# Editing a nanobody against a PqqD family protein

The target, a PqqD family protein or one domain of it: MFMGYDIISKKPLKSPNLKIIDHIGTFYGTVNGEKLWEVDKVAWEILKMCDGEKTVDQIIWGVSKKFQIDMEEIKPIVLAVVDELKRIDFVDLLD

The starting nanobody, 120 residues long: QVKLQQSGGGLVQPGGSLRLSCAASESILSADEAGWYRQAPGNQRELVATITSGGITNYADSVKGRFTISRDNAKNTVYLQMNNLEPGDTAVYYCNLKYRRVIGFSLVYWGQGTQVTVSS

The two are predicted to dock like this:
């Protein structure tokens, strides 16, 4: 994800319009009620860390520790997930 | 944006058969997965069957050999053939379609549900 490192210092914040639906261990998200996104375990953990305080770099470290995956390996995955979260309006990227 | 319209449910005696249909308002050709789920009163929604765009199927143990999922891309419809129905199959059945996955995300559309009742 070449464009992803532009965001490494950004602080993702869950949109106030984001609604999360926990349907029996499966998490779904929507911001407008028309599109419903199923969110897997890794994406859900990343989304939980999107508090407007942690940088993407800090989120990478947190995910690496939680899943016991090397930072170099998990970094492109986290960048791709954060990029998608922004594209579907689940988060805003703060400075 | 994709609307799913379900049909084919109803009341049936044990040992009977039903075919559920799930018609999409748009092409299902690019849907990565289609599925059928069911929810009985007081229970969690559970997986019944899935079929990938490549035709790979997966079934809950409780329905293997009795239920068959299929998709007809020309009619934009997903089917669940249910044979040898038992009272334990009584539930509201829901279909879904899943599109495009970036790591961790699928866009999911659900049908409105249809009641299947198997009574002695």

The site combined a target strand, running from Leu36 to Val39, with a helical surface bearing Ala43, Val81, Glu84, Leu85 and Ile88. The nanobody's third variable loop, CDR3, lay along the strand, with backbone hydrogen bonds from Gly104, Ser106 and Val108 to the target's Asp40, Glu38 and Leu36, respectively. Binder Phe105 nestled between strand and helices, Leu107 rested on the target's Lys35 and Trp37, and Lys98 formed a salt bridge with the target's Glu38. Numbering is sequential along each chain and follows no antibody scheme.

All structures and shifts in binding described here came from computation, not experiment. Each variant was built from, and compared with, the best design so far, called the working design.

## The tip of CDR3

R100S+I103L gave a better predicted binder and became the working design. Position 100 made no lasting contact before or after. At 103, isoleucine had only grazed the target's Val81, whereas leucine lay against both Ala80 and Val81. Leucine branches farther from the backbone and may have reached these nonpolar helix residues more easily, though the two edits were not separated. Binder Val102 lost its contact with the target's Glu84, and Val108 its contact with Glu38.

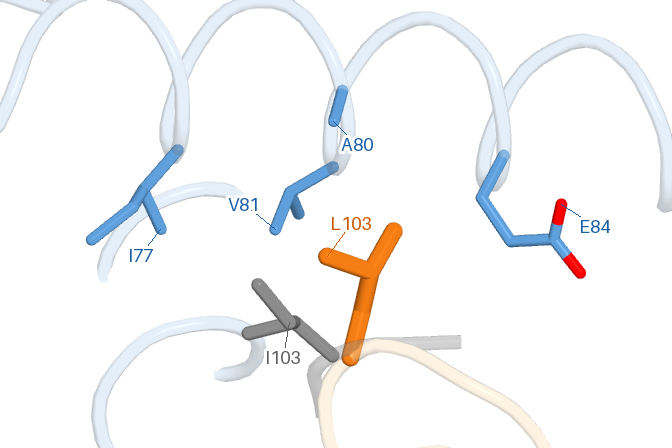
I103L near the target's Ala80 and Val81, with the old side chain gray, the new one orange and target residues blue. Here and below, any dashes link polar atoms that lie close in one sampled model; the description keeps to bonds found in a majority of the models.

With V102A, predicted binding was stronger, and the edit was kept. Alanine touched the target's Glu84, which valine had ceased to do, and binder Lys98 and Val108 settled against Glu38. Meanwhile Leu103 left the target's Ala80, and the binder's Tyr37 and Trp110 left Ile24 and His23. Such scattered changes suggested that the smaller residue let this version of the loop reseat itself.

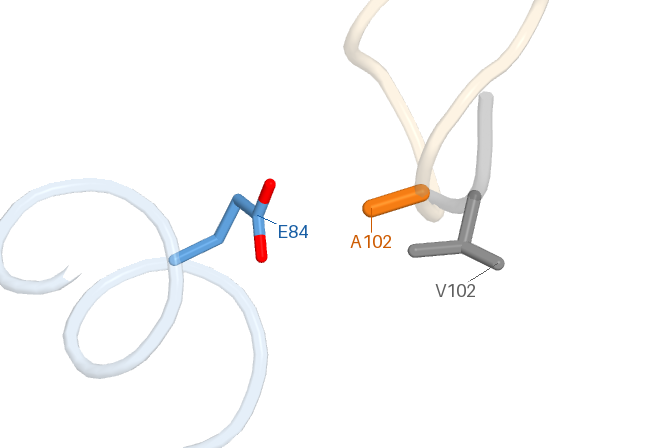
V102A beside the target's Glu84.

## The pocket between strand and helices

F105I+S106T was a poorer predicted binder. Phenylalanine had spanned the target's Trp37, Val39, Ala43, Val81, Glu84, Leu85 and Ile88, while isoleucine reached only Trp37, Glu84 and Leu85. Thr106 preserved the backbone bond to the target's Glu38, but binder Lys98 fitted less closely against that residue. Thinner packing may have contributed, although neither edit could be blamed individually.

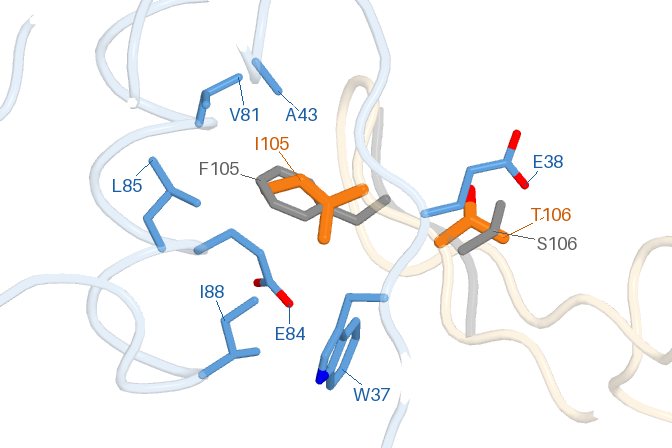
F105I+S106T with the target's Trp37, Glu38, Glu84 and Leu85.

F105Y made predicted binding far weaker. The model could no longer place the nanobody reliably, so there were no new contacts to read. Tyrosine adds only a hydroxyl to phenylalanine, which suggested that this largely nonpolar pocket lacked either the room or a hydrogen-bonding partner for it.

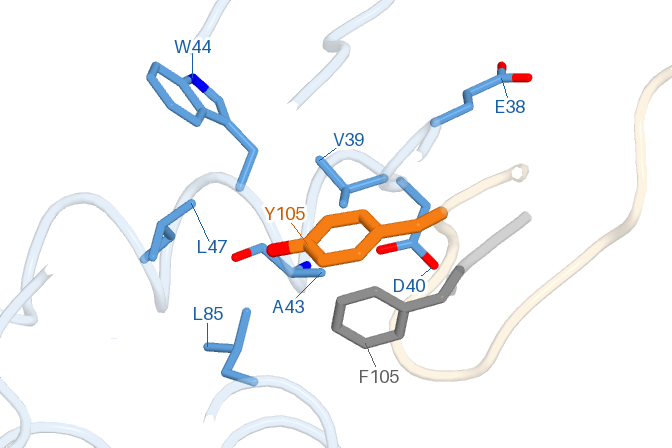
F105Y laid onto the earlier design's pose, near the target's Val39, Ala43 and Leu85.

Predicted binding was also much weaker for F105V+S106N. Of the broad surface phenylalanine had covered, valine touched only the target's Val39 and Glu84. Asn106 kept the backbone bond to the target's Glu38 and added another hydrogen bond to it, which apparently could not offset an underfilled pocket. Binder Arg101 also approached the target's Arg87, bringing like charges together.

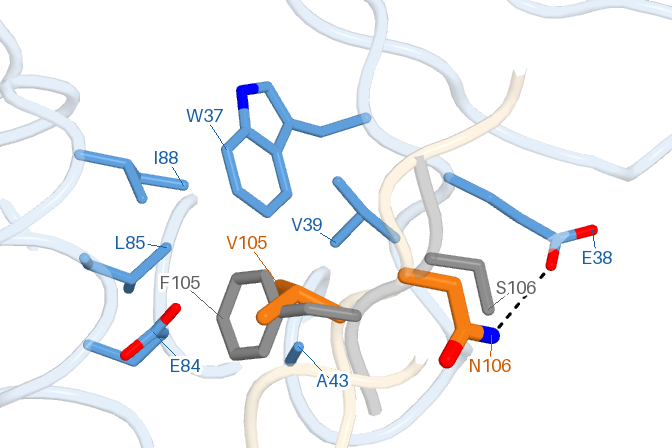
F105V+S106N with the target's Glu38, Val39 and Glu84.

## The strand pairing and its flanks

K98Y+G104I yielded a far poorer predicted binder, with no dependable placement on the target. Tyrosine could not reproduce Lys98's salt bridge to the target's Glu38. Isoleucine put a branched side chain where glycine had bonded to the target's Asp40, and it cannot adopt all of glycine's backbone angles. Either could have mattered.

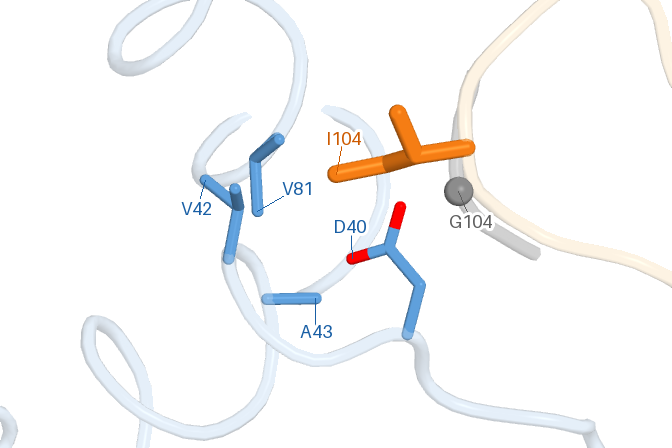
G104I near the target's Asp40, Val42 and Ala43.

For L103D+S106P+L107Y, predicted binding was far weaker and the binding mode uncertain. Aspartate brought a charge to where Leu103 had by then been touching the target's nonpolar Ile77. Proline lacks the backbone NH used in strand pairing, a likely problem where Ser106 had bonded to the target's Glu38. Tyrosine also enlarged the side chain that had rested on the target's Lys35 and Trp37.

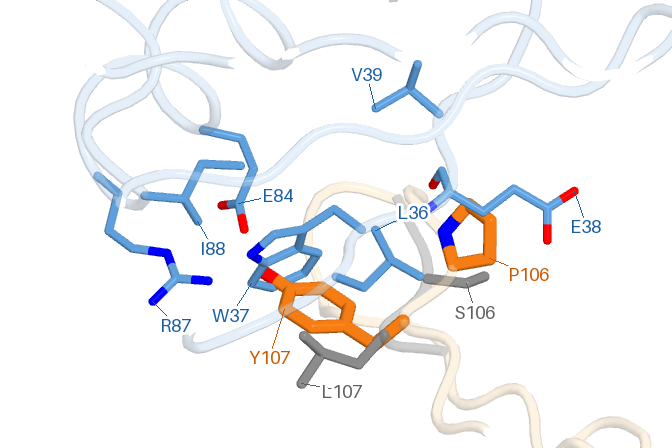
L107Y+S106P laid onto the earlier design's pose, beside the target's Trp37 and Glu38.

L107Q+V108I was a much poorer predicted binder. Leu107 had offered the target's Trp37 and Lys35 a nonpolar surface, and glutamine made it polar. Isoleucine added bulk where Val108 had fitted against the target's Tyr28 and Glu38. Without a trustworthy model of the complex, both explanations remained tentative.

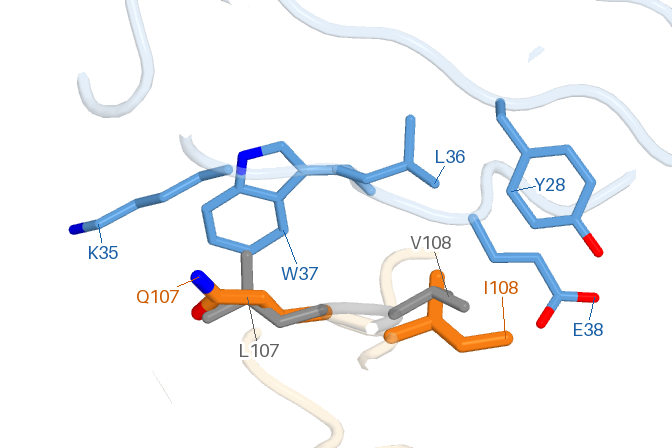
V108I+L107Q with the target's Tyr28, Lys35, Trp37 and Glu38.

K98H+L107G+V108A likewise left predicted binding much weaker, and the nanobody's position was unresolved. Glycine and alanine stripped away most of the side-chain surface that had met the target's strand and Tyr28. Histidine, shorter than lysine and mostly neutral, was probably a poor partner for the target's Glu38.

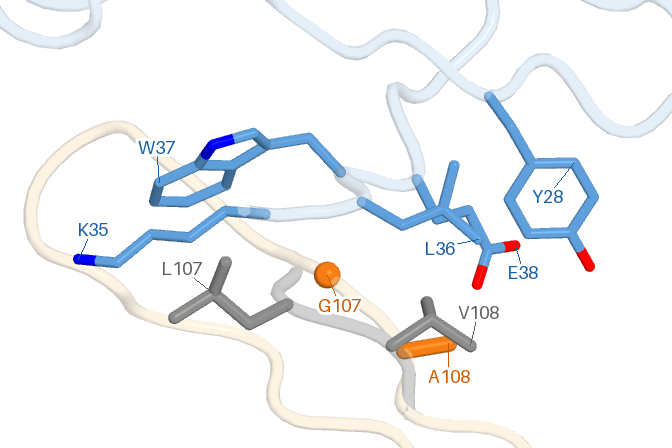
V108A+L107G laid onto the earlier design's pose, near the target's Tyr28, Lys35 and Trp37.

A102L+F105M produced a far poorer predicted binder that the model could not position with confidence. Leucine enlarged the residue next to the target's Glu84, while methionine replaced the rigid ring in the pocket with a flexible chain. Both are nonpolar, so hydrophobic character alone seemed insufficient.

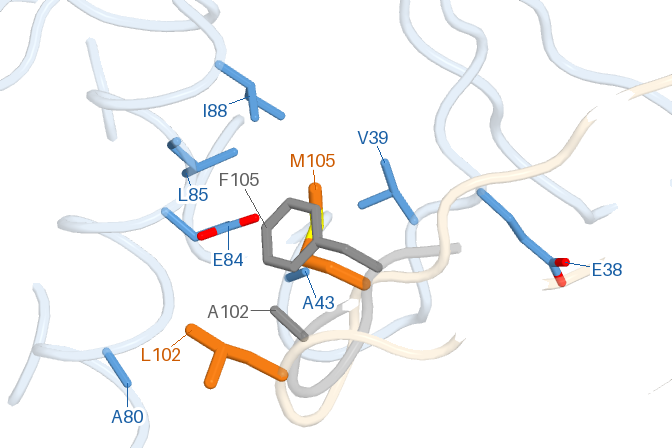
F105M+A102L near the target's Val39, Glu84 and Leu85.

Predicted binding became far weaker with G104Y+L107Y, and no reliable arrangement emerged. Large rings replaced both the glycine bonded to the target's Asp40 and the leucine lying on its Lys35 and Trp37. Crowding at either place could have disturbed the close approach that strand pairing requires.

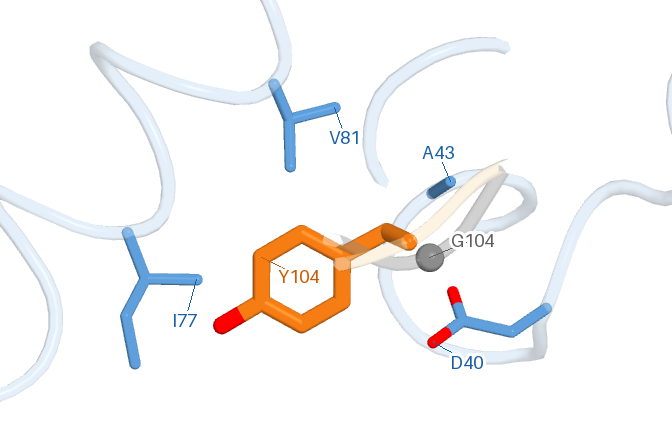
G104Y near the target's Asp40, Ala43 and Val81.

K98N+L107I+V108R was a far poorer predicted binder, again without a credible placement. Asparagine removed the charge that had paired with the target's Glu38, and arginine at 108, despite starting near that glutamate, evidently did not rescue the design. It also substituted a long, charged chain for a compact contact with the target's Tyr28, while isoleucine reshaped the surface facing Trp37.

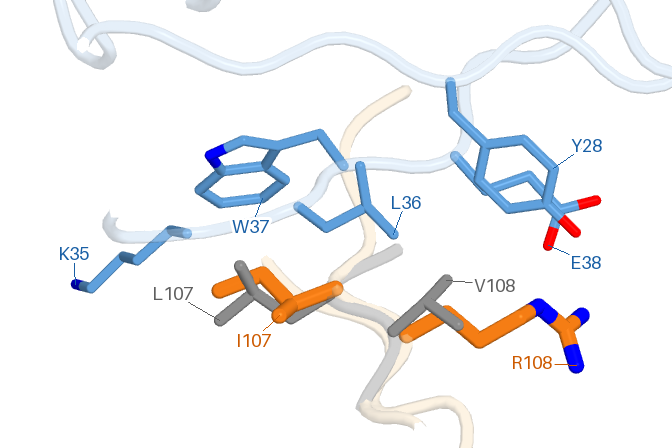
V108R+L107I laid onto the earlier design's pose, with the target's Tyr28, Trp37 and Glu38.

With A102V+L107I, predicted binding was much weaker and the complex poorly defined. Valine restored the starting residue beside the target's Glu84, and isoleucine merely moved the branch of the side chain lying on Lys35 and Trp37. The old contacts did not explain so large a loss, though every variant replacing Leu107 had fared badly, hinting that its shape mattered.

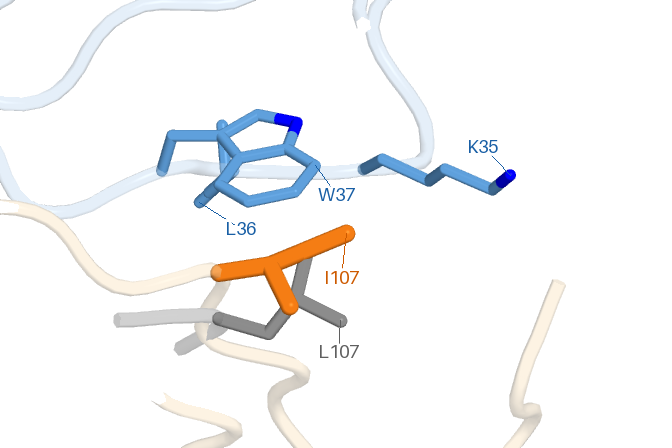
L107I beside the target's Lys35 and Trp37.

K98N+G104R made a much poorer predicted binder. Arg104 retained the backbone bond to the target's Asp40, lay against it and formed a salt bridge, while framework Arg45 gained hydrogen bonds to the target's Ile24 and Thr26. However, Asn98 lost lysine's hold on the target's Glu38, and Val108 drew away from it too. The new interactions apparently did not repay that loss, the cost of replacing glycine, or both.

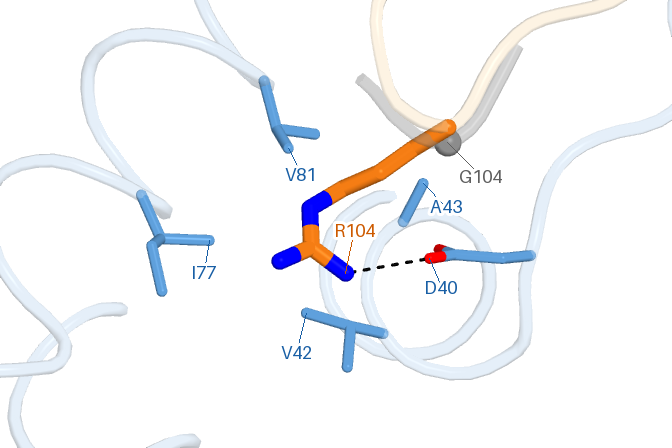
G104R with the target's Asp40, Val42 and Ala43.

## The helical face and the nanobody's loops

F105R led to far weaker predicted binding, with no convincing docked structure. Phenylalanine had sat among the target's Val39, Val81, Leu85 and Ile88. Burying a charge there would be costly, and the nearby Glu84 seemingly did not compensate.

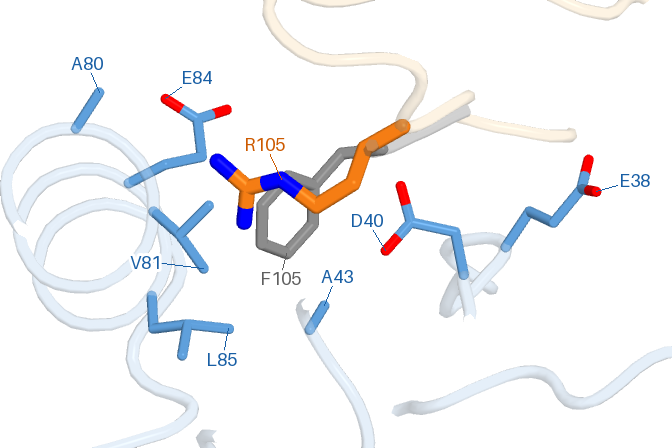
F105R among the target's Ala43, Val81, Glu84 and Leu85.

L103P+F105I was a better predicted binder and became the working design. Proline kept leucine's contact with the target's Ile77 and added Ala80. Ile105 covered less than phenylalanine, but reached Val81 as well as Trp37, Glu84 and Leu85 on the target. Binder Arg101 moved against Glu84, though also near Arg87, and Val108 left the target's Tyr28. Since F105I had fared worse alongside S106T, its value seemed to depend on its neighbours. Proline may have stiffened the turn into a shape that suited isoleucine.

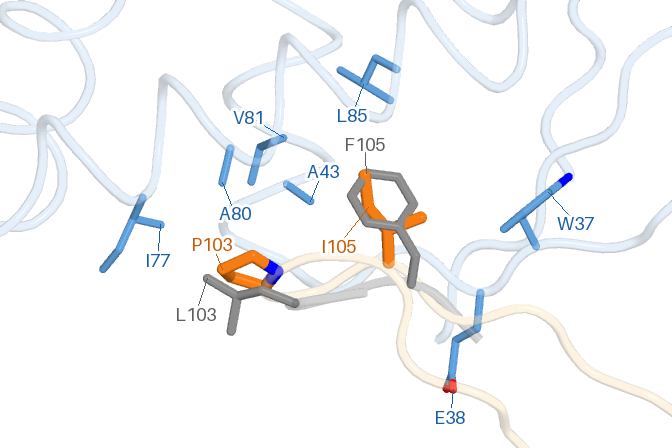
F105I+L103P with the target's Trp37, Ile77, Ala80, Val81 and Leu85.

Predicted binding was weaker for A102L+I105V. Leu102 added the target's Trp37 to its Glu84 contact, but binder Arg101 lost both. Val105 kept Trp37 and gained Ile88 while giving up Val81, Glu84 and Leu85. As in the earlier variant with valine here, the pocket may have been too sparsely filled.

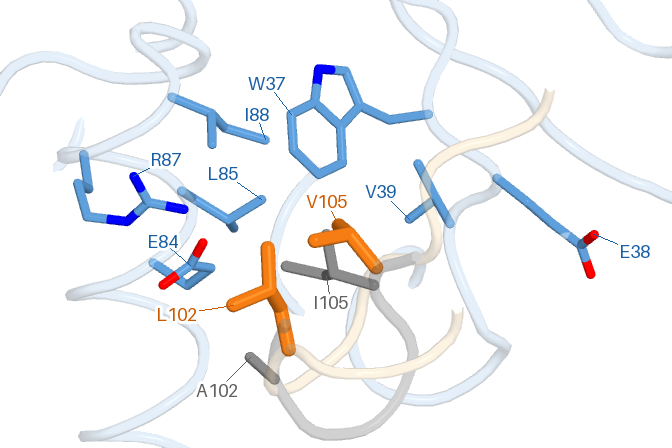
I105V+A102L near the target's Trp37, Glu84, Leu85 and Ile88.

R101N+P103L+S106I gave a far poorer predicted binder whose placement was uncertain. Asparagine removed the long side chain that had touched the target's Trp37 and Glu84, and any relief from repulsion with Arg87 was not enough. Leucine undid the proline beside the target's Ile77 and Ala80, and isoleucine added bulk at the backbone bond to Glu38. The individual effects could not be disentangled.

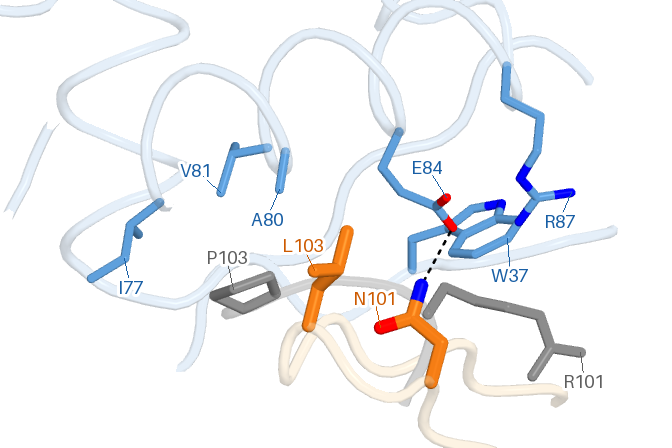
P103L+R101N with the target's Trp37, Ala80, Glu84 and Arg87.

L29A+G55R+A102V made predicted binding stronger and was carried forward. Positions 29 in CDR1 and 55 in CDR2 had no persistent target contact before or after, though indirect effects were possible. Val102 extended alanine's Glu84 contact to the target's Ala80 and Val81. Binder Arg101 left Trp37, formed a salt bridge with Glu84 and lay against Arg87, while Pro103 left Ile77 and Lys98 fitted less closely against Glu38. Valine had earlier been worse than alanine here, so the remodelled loop may have presented it differently to the helix.

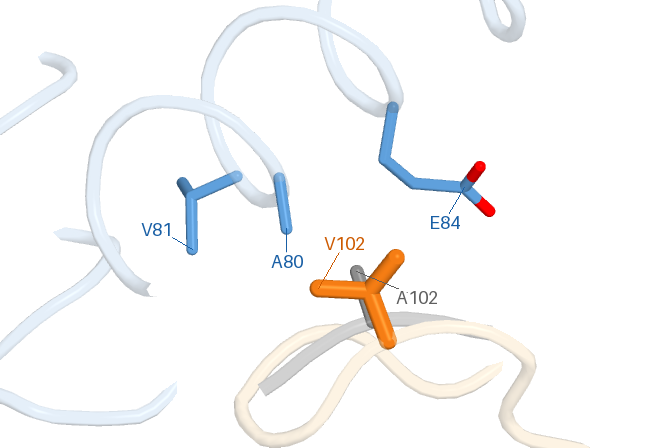
A102V beside the target's Ala80, Val81 and Glu84.

## The interface as a whole

That last variant was the best overall, a far better predicted binder than the starting nanobody, with a confidently modelled interface. Its net edits were L29A+G55R+R100S+I103P+F105I.

The final sequence: QVKLQQSGGGLVQPGGSLRLSCAASESIASADEAGWYRQAPGNQRELVATITSGRITNYADSVKGRFTISRDNAKNTVYLQMNNLEPGDTAVYYCNLKYSRVPGISLVYWGQGTQVTVSS

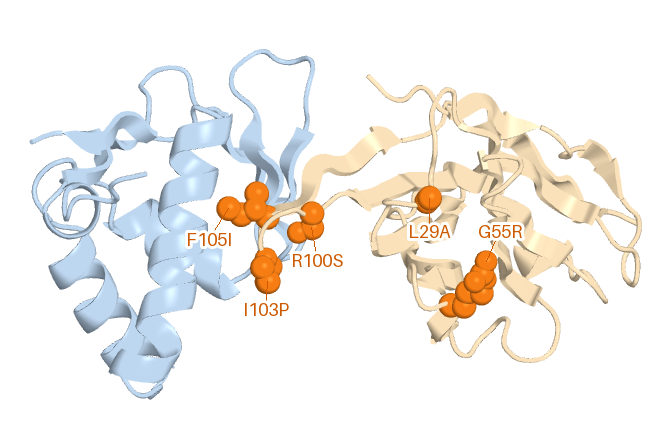
The whole final complex, with the target pale blue, the binder pale orange and side chains that differ from the start as orange spheres.

The predictions favored a CDR3 that paired with the target's strand through the backbones of Gly104, Ser106 and Val108. They favored keeping a positive Lys98 opposite the target's Glu38, a nonpolar Leu107 over Lys35 and Trp37, and a compact valine at 108. Variants that put bulk at 104, or replaced any of these residues, all did worse, although always with several edits at once.

Toward the helices, the predictions favored a substantial nonpolar side chain at 105, either phenylalanine or, together with Pro103, isoleucine. They also favored nonpolar contact with the target's Ala80 and Val81, alanine or valine at 102 according to the loop around it, and Arg101 within reach of Glu84. The clearest things to avoid were a hydroxyl-bearing ring or a positive charge at 105, with valine there probably too small.